Researcher: The target is a DUF6916 domain-containing protein from an Actinomycetes bacterium.

Target sequence: MLETFTADTFRPLLEERFELVVDEETRFEVELTEVTESGTPGAERRSQFALVFSGPTDPILPQRIYGLEHPQLGSFYLFLVPIAAGRYEAVFT

Starting nanobody, numbered sequentially along its chain: QVQLVESGGGLVQSGDSLRLSCTASGRTSSILLMGWYRQAPGKRRELVADIVGGDTTNYADSVKGRFTISRDNTKDTVYLQMNSLKPEDTAVYYCNAYDGGVLHLYWGKGTQVTVSS

Backbone model:
Amino acid sequence: MLETFTADTFRPLLEERFELVVDEETRFEVELTEVTESGTPGAERRSQFALVFSGPTDPILPQRIYGLEHPQLGSFYLFLVPIAAGRYEAVFT
Amino acid sequence: QVQLVESGGGLVQSGDSLRLSCTASGRTSSILLMGWYRQAPGKRRELVADIVGGDTTNYADSVKGRFTISRDNTKDTVYLQMNSLKPEDTAVYYCNAYDGGVLHLYWGKGTQVTVSS
Repeated sequence: MLETFTADTFRPLLEERFELVVDEETRFEVELTEVTESGTPGAERRSQFALVFSGPTDPILPQRIYGLEHPQLGSFYLFLVPIAAGRYEAVFT
Repeated sequence: QVQLVESGGGLVQSGDSLRLSCTASGRTSSILLMGWYRQAPGKRRELVADIVGGDTTNYADSVKGRFTISRDNTKDTVYLQMNSLKPEDTAVYYCNAYDGGVLHLYWGKGTQVTVSS
């Protein structure tokens, strides 16, 4: 199923853990710590928003598309950018 | 929702060049990133290069300096210029595209590149 993701998709999942999949042998647990939206809720088009996850601090995971898994959302993909040690951001525009 | 079609593969000799192209069609307005992966027999599929937007590129160490990725912003087409090819570059090359709106990764069917010594 291909549906549009919005800030409201993720806001109920703040502080929940997601599985981040690096490859067949390597997975990390990450936690959704921030959902930040720049538009007005209820607008006709999706507002820009960002997600921040806490995750590995040493080594820092490189900027890359990663698979993520969550019981409520299933499997999906995010382009994550390390913005600080242990902080990984996805921006939706 | 998005279809990817690769072209440009073939059989070449060591030291030759090839240029791959991949065109996306369908609902392409949310595609953030396009790229190339390759898979040799008995090996895992590995990233070769990708491009975010029109100009931010990333390369695997094994191809850096020899391969160049570029993207035509007036068309949903990405190119991979492969210079100084080696037998180790022999693989099926797959185009991919990441749709940041629906969080989905699309793959092409692949194009064979064979480099003879």

Modeller: The structures and effects discussed here come from a prediction model, not from measurement, and real binding may differ.

Researcher: The first mutant combines G101Y and H104V in the nanobody's CDR3. What happens?

Modeller: Originally, G101 makes a backbone hydrogen bond with the target's F5, and H104 rests on the target's L2. The pair is predicted to be beneficial, so this mutant becomes the parent. Y101 keeps the backbone bond, packs against the target's T4, R46 and T93, and hydrogen-bonds to the T93 backbone. V104 only grazes L2 and Y77, while the binder's G100 gains a backbone bond to R46. The ring may cover surface that glycine left bare, but neither replacement can be credited alone.

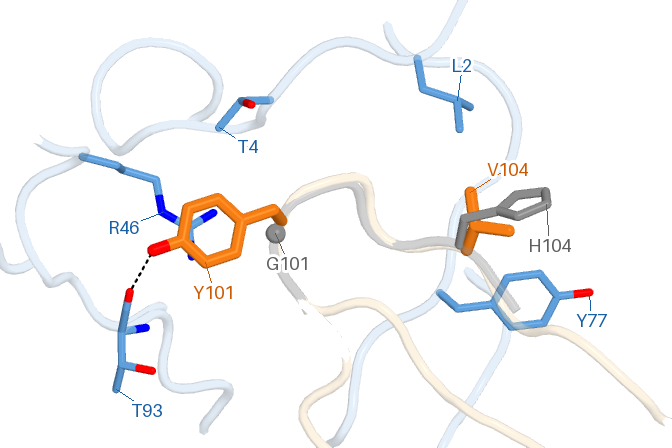
G101Y and H104V beside target residues L2, T4, R46, Y77 and T93, with old side chains in gray, new ones in orange and the target's residues in blue. In every panel, a dashed line is a polar contact in that particular model; only those that persist from model to model count as bonds in the text.

Researcher: What about Y98N, also in CDR3?

Modeller: Y98 lies against the target's I65, Y77, L78 and F79 and hydrogen-bonds to the Y77 backbone. With asparagine there, the nanobody is much less likely to bind, by the model. It has no reliable placement on the target. A short amide probably cannot cover this hydrophobic patch as a ring does.

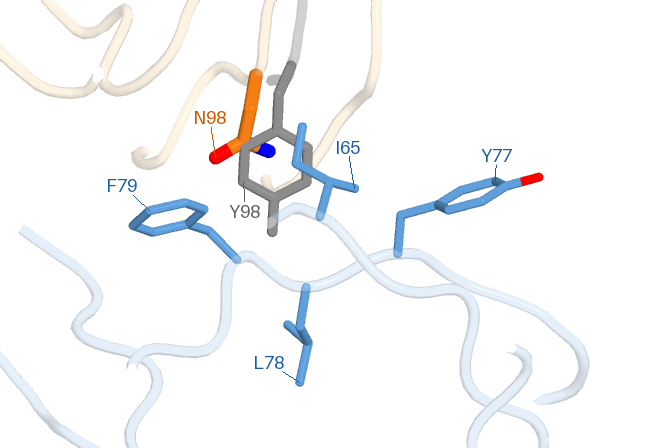
Y98N with the target's I65, Y77, L78 and F79.

Researcher: And Y98S, which puts a hydroxyl on a small side chain?

Modeller: It replaces the same tyrosine on the patch from I65 to F79, and is predicted to be strongly deleterious. Again no trustworthy complex emerges. Serine's hydroxyl sits much closer to the backbone than tyrosine's, so it presumably supplies neither the reach nor the packing. Y98 stays.

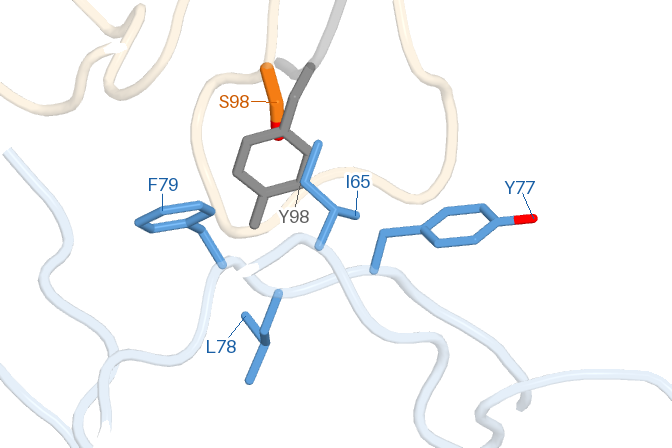
Y98S with target residues I65, Y77, L78 and F79.

Researcher: In CDR1, how does L33V fare?

Modeller: The binder's L33 contacts the target's I65 and F79, as Y98 does. Valine is predicted to destabilize the complex severely, and L33 is retained. The binding position becomes too uncertain to read contacts from. Valine is still hydrophobic, but it is shorter and branches next to the backbone, so reach and shape may matter here.

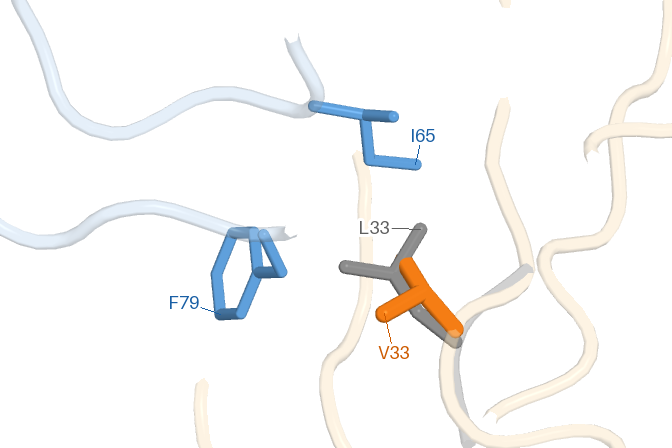
L33V laid onto the parent's pose, near the target's I65 and F79.

Researcher: Back in CDR3, what does G100Q do?

Modeller: The parent's G100 offers just its backbone hydrogen bond to the target's R46. This replacement is predicted to be highly beneficial, and it is carried forward in the new parent. Q100 keeps that bond, packs on the target's T93 and hydrogen-bonds to both its side chain and its backbone. Meanwhile the binder's Y101 gives up its own bond to T93, and framework residue R44 loses its packing against the target's E25. Glutamine's long arm and amide, which can donate and accept hydrogen bonds, seem to suit this polar spot enough to outweigh those losses.

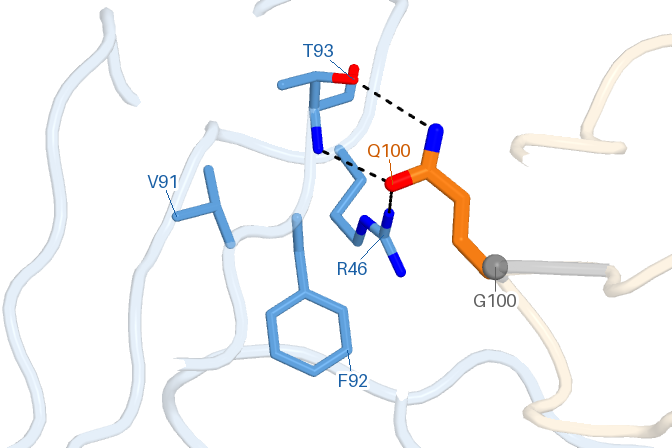
G100Q with the target's R46, V91, F92 and T93.

Researcher: The binder's V104 only brushes the target's L2 and Y77. What comes of V104L?

Modeller: That mutant is less likely to bind than the parent, by the model, so valine stays. Leucine does pack on L2, but the light touch on Y77 is gone. The contacts don't clearly explain the decline. One possibility is that valine's branching near the backbone favors an extended shape that this stretch needs.

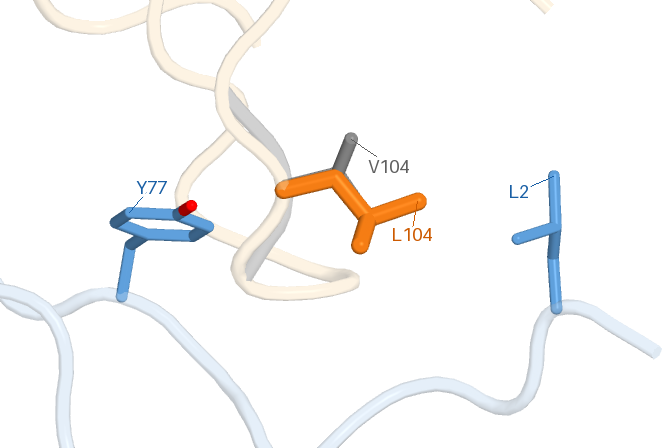
V104L near the target's L2 and Y77.

Researcher: Nearby, the binder's V102 rests on the target's L2. How about V102F?

Modeller: The prediction is that it destabilizes the complex, and it is not adopted. Phenylalanine reaches the target's E3 and T4 as well as L2, so wider contact is not automatically better contact. Those added neighbors are polar and may offer a hydrophobic ring little, though the contacts alone don't settle it.

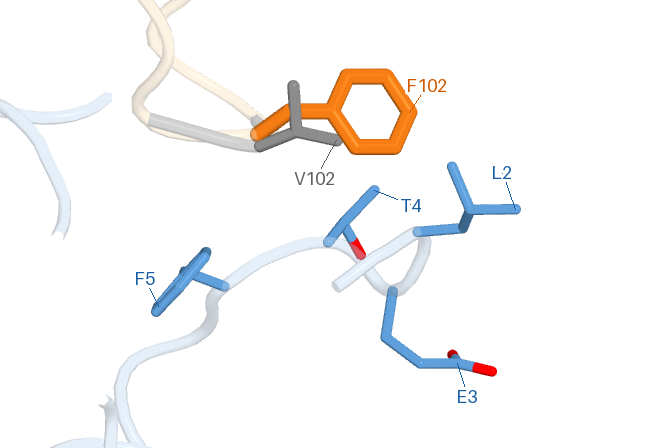
V102F alongside target residues L2, E3, T4 and F5.

Researcher: What if position 98 takes a long hydrophobic side chain, with Y98M?

Modeller: The tyrosine still spans the target's I65, Y77, L78 and F79 and bonds to the Y77 backbone. Methionine is predicted to be very deleterious, leaving the parent unchanged. No dependable binding arrangement is found. Taken with asparagine and serine, this suggests that hydrophobicity is not enough, and that the site wants a broad, rigid ring, perhaps with a hydrogen-bond donor.

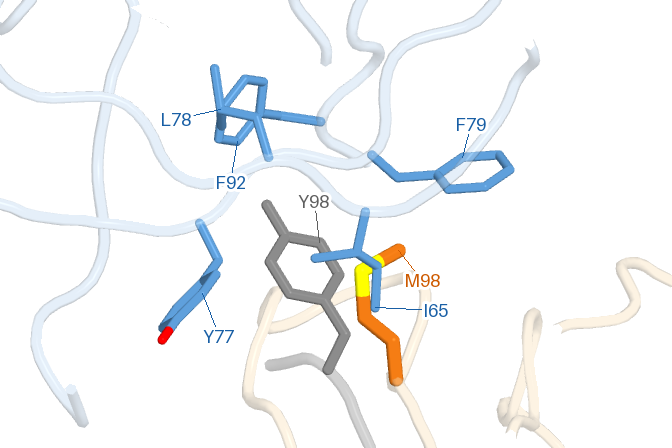
Y98M with the target's I65, Y77, L78, F79 and F92.

Researcher: How do L103F and Y106F behave together, both in CDR3?

Modeller: L103 nestles among the target's F5, F10, F76, L78 and F92, with a backbone-to-backbone hydrogen bond to Y77. Y106 just skims the target's L2. The double mutant is far less likely to bind, by the model, and neither replacement is kept. F103 retains leucine's partners and backbone bond, F106 has no consistent contact, and the binder's Q100 loses its bond to the T93 side chain. A ring might crowd the pocket at 103, or the hydroxyl at 106 might matter, but this mutant cannot separate the two.

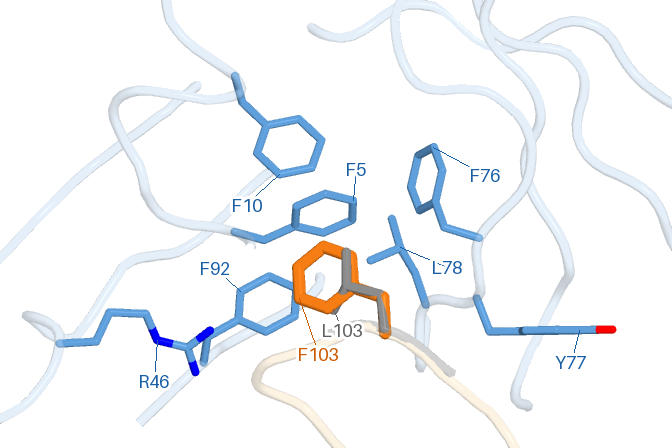
L103F with target residues F5, F10, R46, F76, Y77, L78 and F92.

Researcher: What does the model make of V104T?

Modeller: Valine has its faint contacts with the target's L2 and Y77. Threonine is predicted to be deleterious, so V104 remains. It still grazes Y77 but no longer L2. Since threonine has nearly valine's shape, with a hydroxyl in place of a methyl, branching alone seems insufficient. With the leucine result, I infer a preference for something both compact and nonpolar.

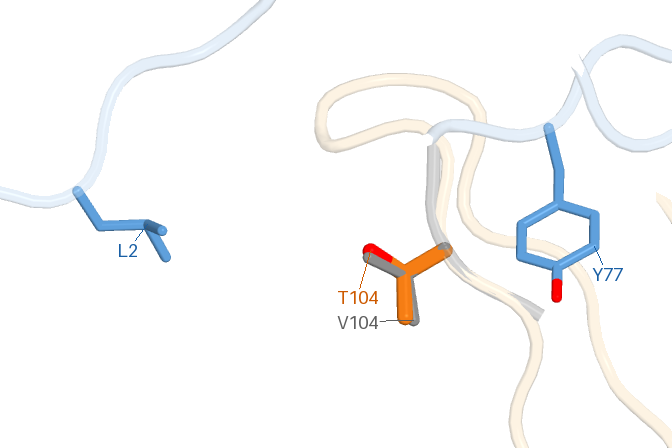
V104T beside the target's L2 and Y77.

Researcher: And Y106H, replacing the binder tyrosine that lightly touches the target's L2?

Modeller: A large destabilization of the complex is predicted, and the parent keeps Y106. Histidine makes no lasting target contact, and Q100 again loses its bond to the T93 side chain. Such a small direct contact hardly explains the effect, so tyrosine may help hold CDR3 in shape. It also cautions against blaming the double mutant's result on L103F alone.

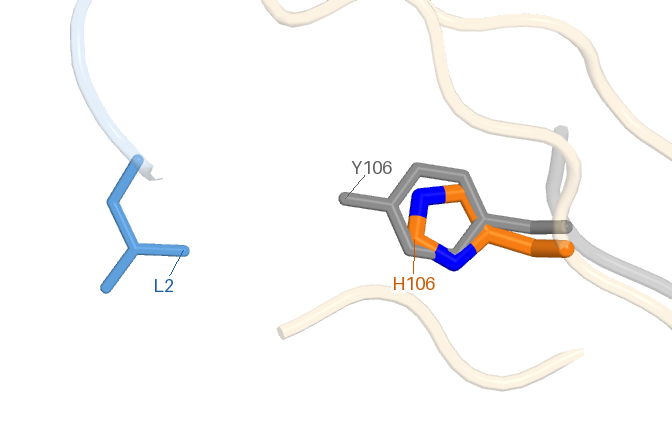
Y106H near the target's L2.

Researcher: What is the effect of Y101Q?

Modeller: In the parent, Y101 packs on the target's T4 and R46 and pairs its backbone with F5. Glutamine makes binding less likely, by the model, and is set aside. Q101 holds on to T4 and the F5 bond but loses R46. Its neighbor Q100 also loses its backbone bond to R46 and its hydrogen bonds to T93. Aromatic rings pack well against arginine, so tyrosine may steady R46 and the polar network around it.

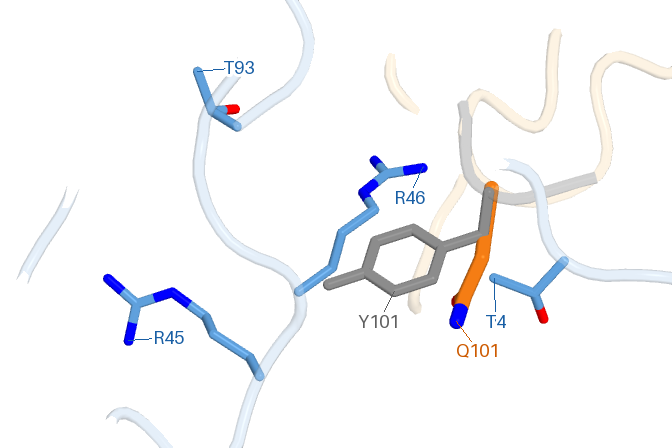
Y101Q with the target's T4, R45, R46 and T93.

Researcher: Returning to CDR1, what about L33D?

Modeller: This exchanges the leucine on the target's I65 and F79 for a charged residue. It is predicted to be severely deleterious, so L33 stays. Aspartate has no stable contact with the target, the binder's Y98 comes off F79, and Q100 loses its bond to the T93 side chain. A carboxylate is costly to bury against nonpolar groups. Both aspartate and valine are shorter than leucine, which fits a need for hydrophobic reach.

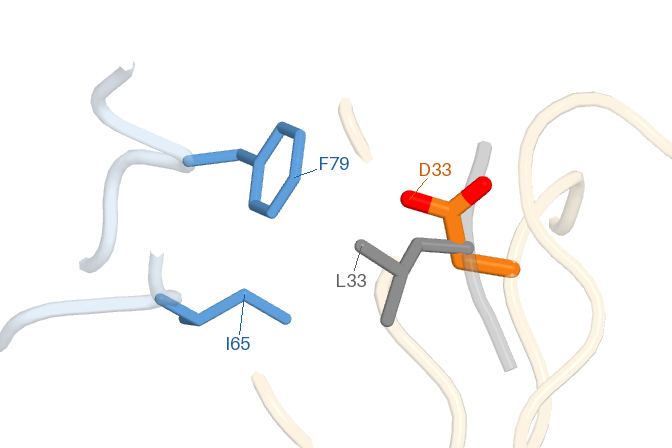
L33D with the target's I65 and F79.

Researcher: How does Y98W compare with the parent?

Modeller: Tyrosine, as before, covers the target's I65, Y77, L78 and F79 and bonds to the Y77 backbone. Tryptophan is predicted to stabilize the complex, and this mutant becomes the parent. W98 preserves all those interactions and also reaches the target's F92. Its larger ring system probably fills the patch more completely, and its ring NH can serve as a donor. That fits the results with asparagine, serine and methionine, which all lack a ring.

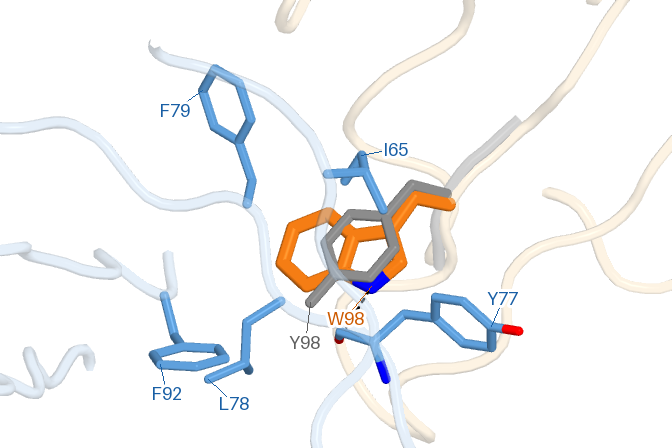
Y98W with target residues I65, Y77, L78, F79 and F92.

Researcher: What happens with L103H?

Modeller: L103 occupies the pocket lined by the target's F5, F10, F76, L78 and F92, its backbone bonded to Y77. By the model, the histidine mutant is much less likely to bind, and leucine is kept. Its position on the target cannot be predicted with confidence. Histidine's ring nitrogens would probably lack hydrogen-bond partners among these oily side chains.

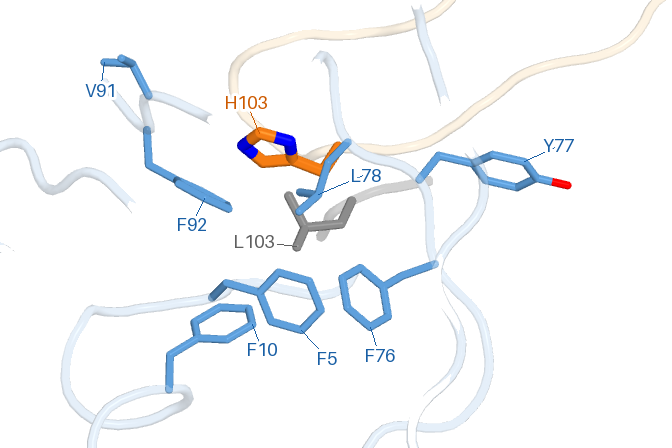
L103H with the target's F5, F10, F76, Y77, L78, V91 and F92.

Researcher: And L103Q, in that same phenylalanine-rich pocket?

Modeller: It is predicted to destabilize the complex greatly, so the parent stands. Q103 keeps the Y77 backbone bond and touches F5, L78 and F92, but loses F10 and F76. The binder's W98 slips off F92, and Q100 loses its hydrogen bonds to R46. A new bond from the binder's R44 to the target's T26 does not compensate. As with histidine, burying a polar group is the likely cost.

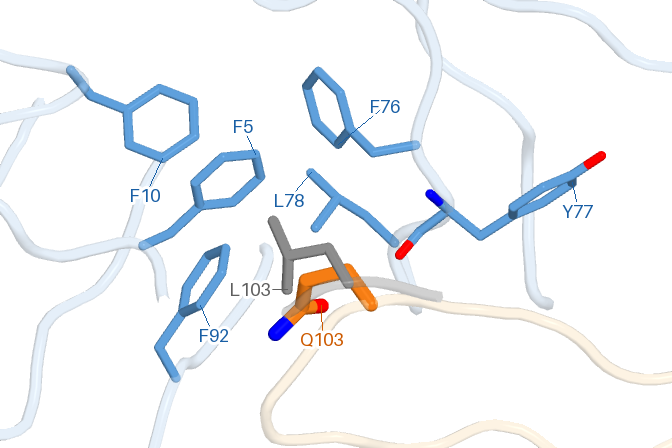
L103Q with the target's F5, F10, F76, Y77, L78 and F92.

Researcher: Which design comes out best overall?

Modeller: The one carrying Y98W, G100Q, G101Y and H104V. By the model, it is far more likely to bind than the starting nanobody, and its interface is predicted with confidence.

Final sequence: QVQLVESGGGLVQSGDSLRLSCTASGRTSSILLMGWYRQAPGKRRELVADIVGGDTTNYADSVKGRFTISRDNTKDTVYLQMNSLKPEDTAVYYCNAWDQYVLVLYWGKGTQVTVSS

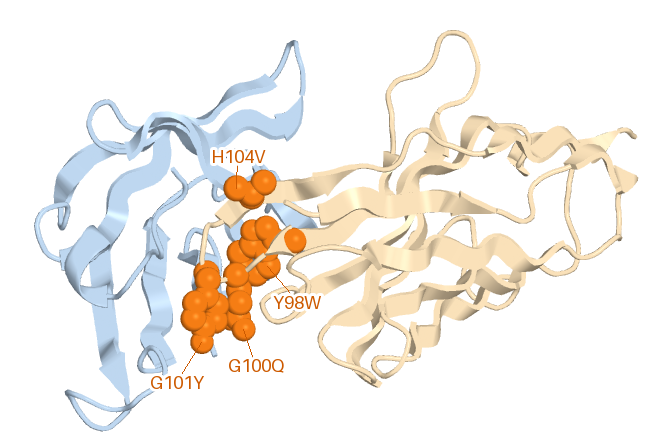
The whole final complex, with the target in pale blue, the binder in pale orange and side chains that differ from the start as orange spheres.

Researcher: So what does this target want from a binder?

Modeller: The predictions favor a hydrophobic core, built mostly from CDR3. Binder position 98 prefers a large aromatic with a hydrogen-bond donor, tryptophan being the best tried, over the target's I65, Y77, L78, F79 and F92. Leucine suits 103, in the pocket of F5, F10, F76, L78 and F92, and also 33, against I65 and F79. Backbone bonds from binder positions 101 and 103 to the target's F5 and Y77 align the loop.

At the polar edge, they favor glutamine at 100, bonding to the target's R46 and T93, and tyrosine at 101, against T4 and R46. Valine does best at 102 and 104, and Y106 is worth keeping despite its minimal contact. The binder's V52 and L105 add packing and its R44 forms a salt bridge with the target's E25, though none of these was varied. The predictions argue against losing the ring at 98 or 101, shortening 33, placing polar groups at 33, 103 or 104, and enlarging 102 or 104 just to add contact.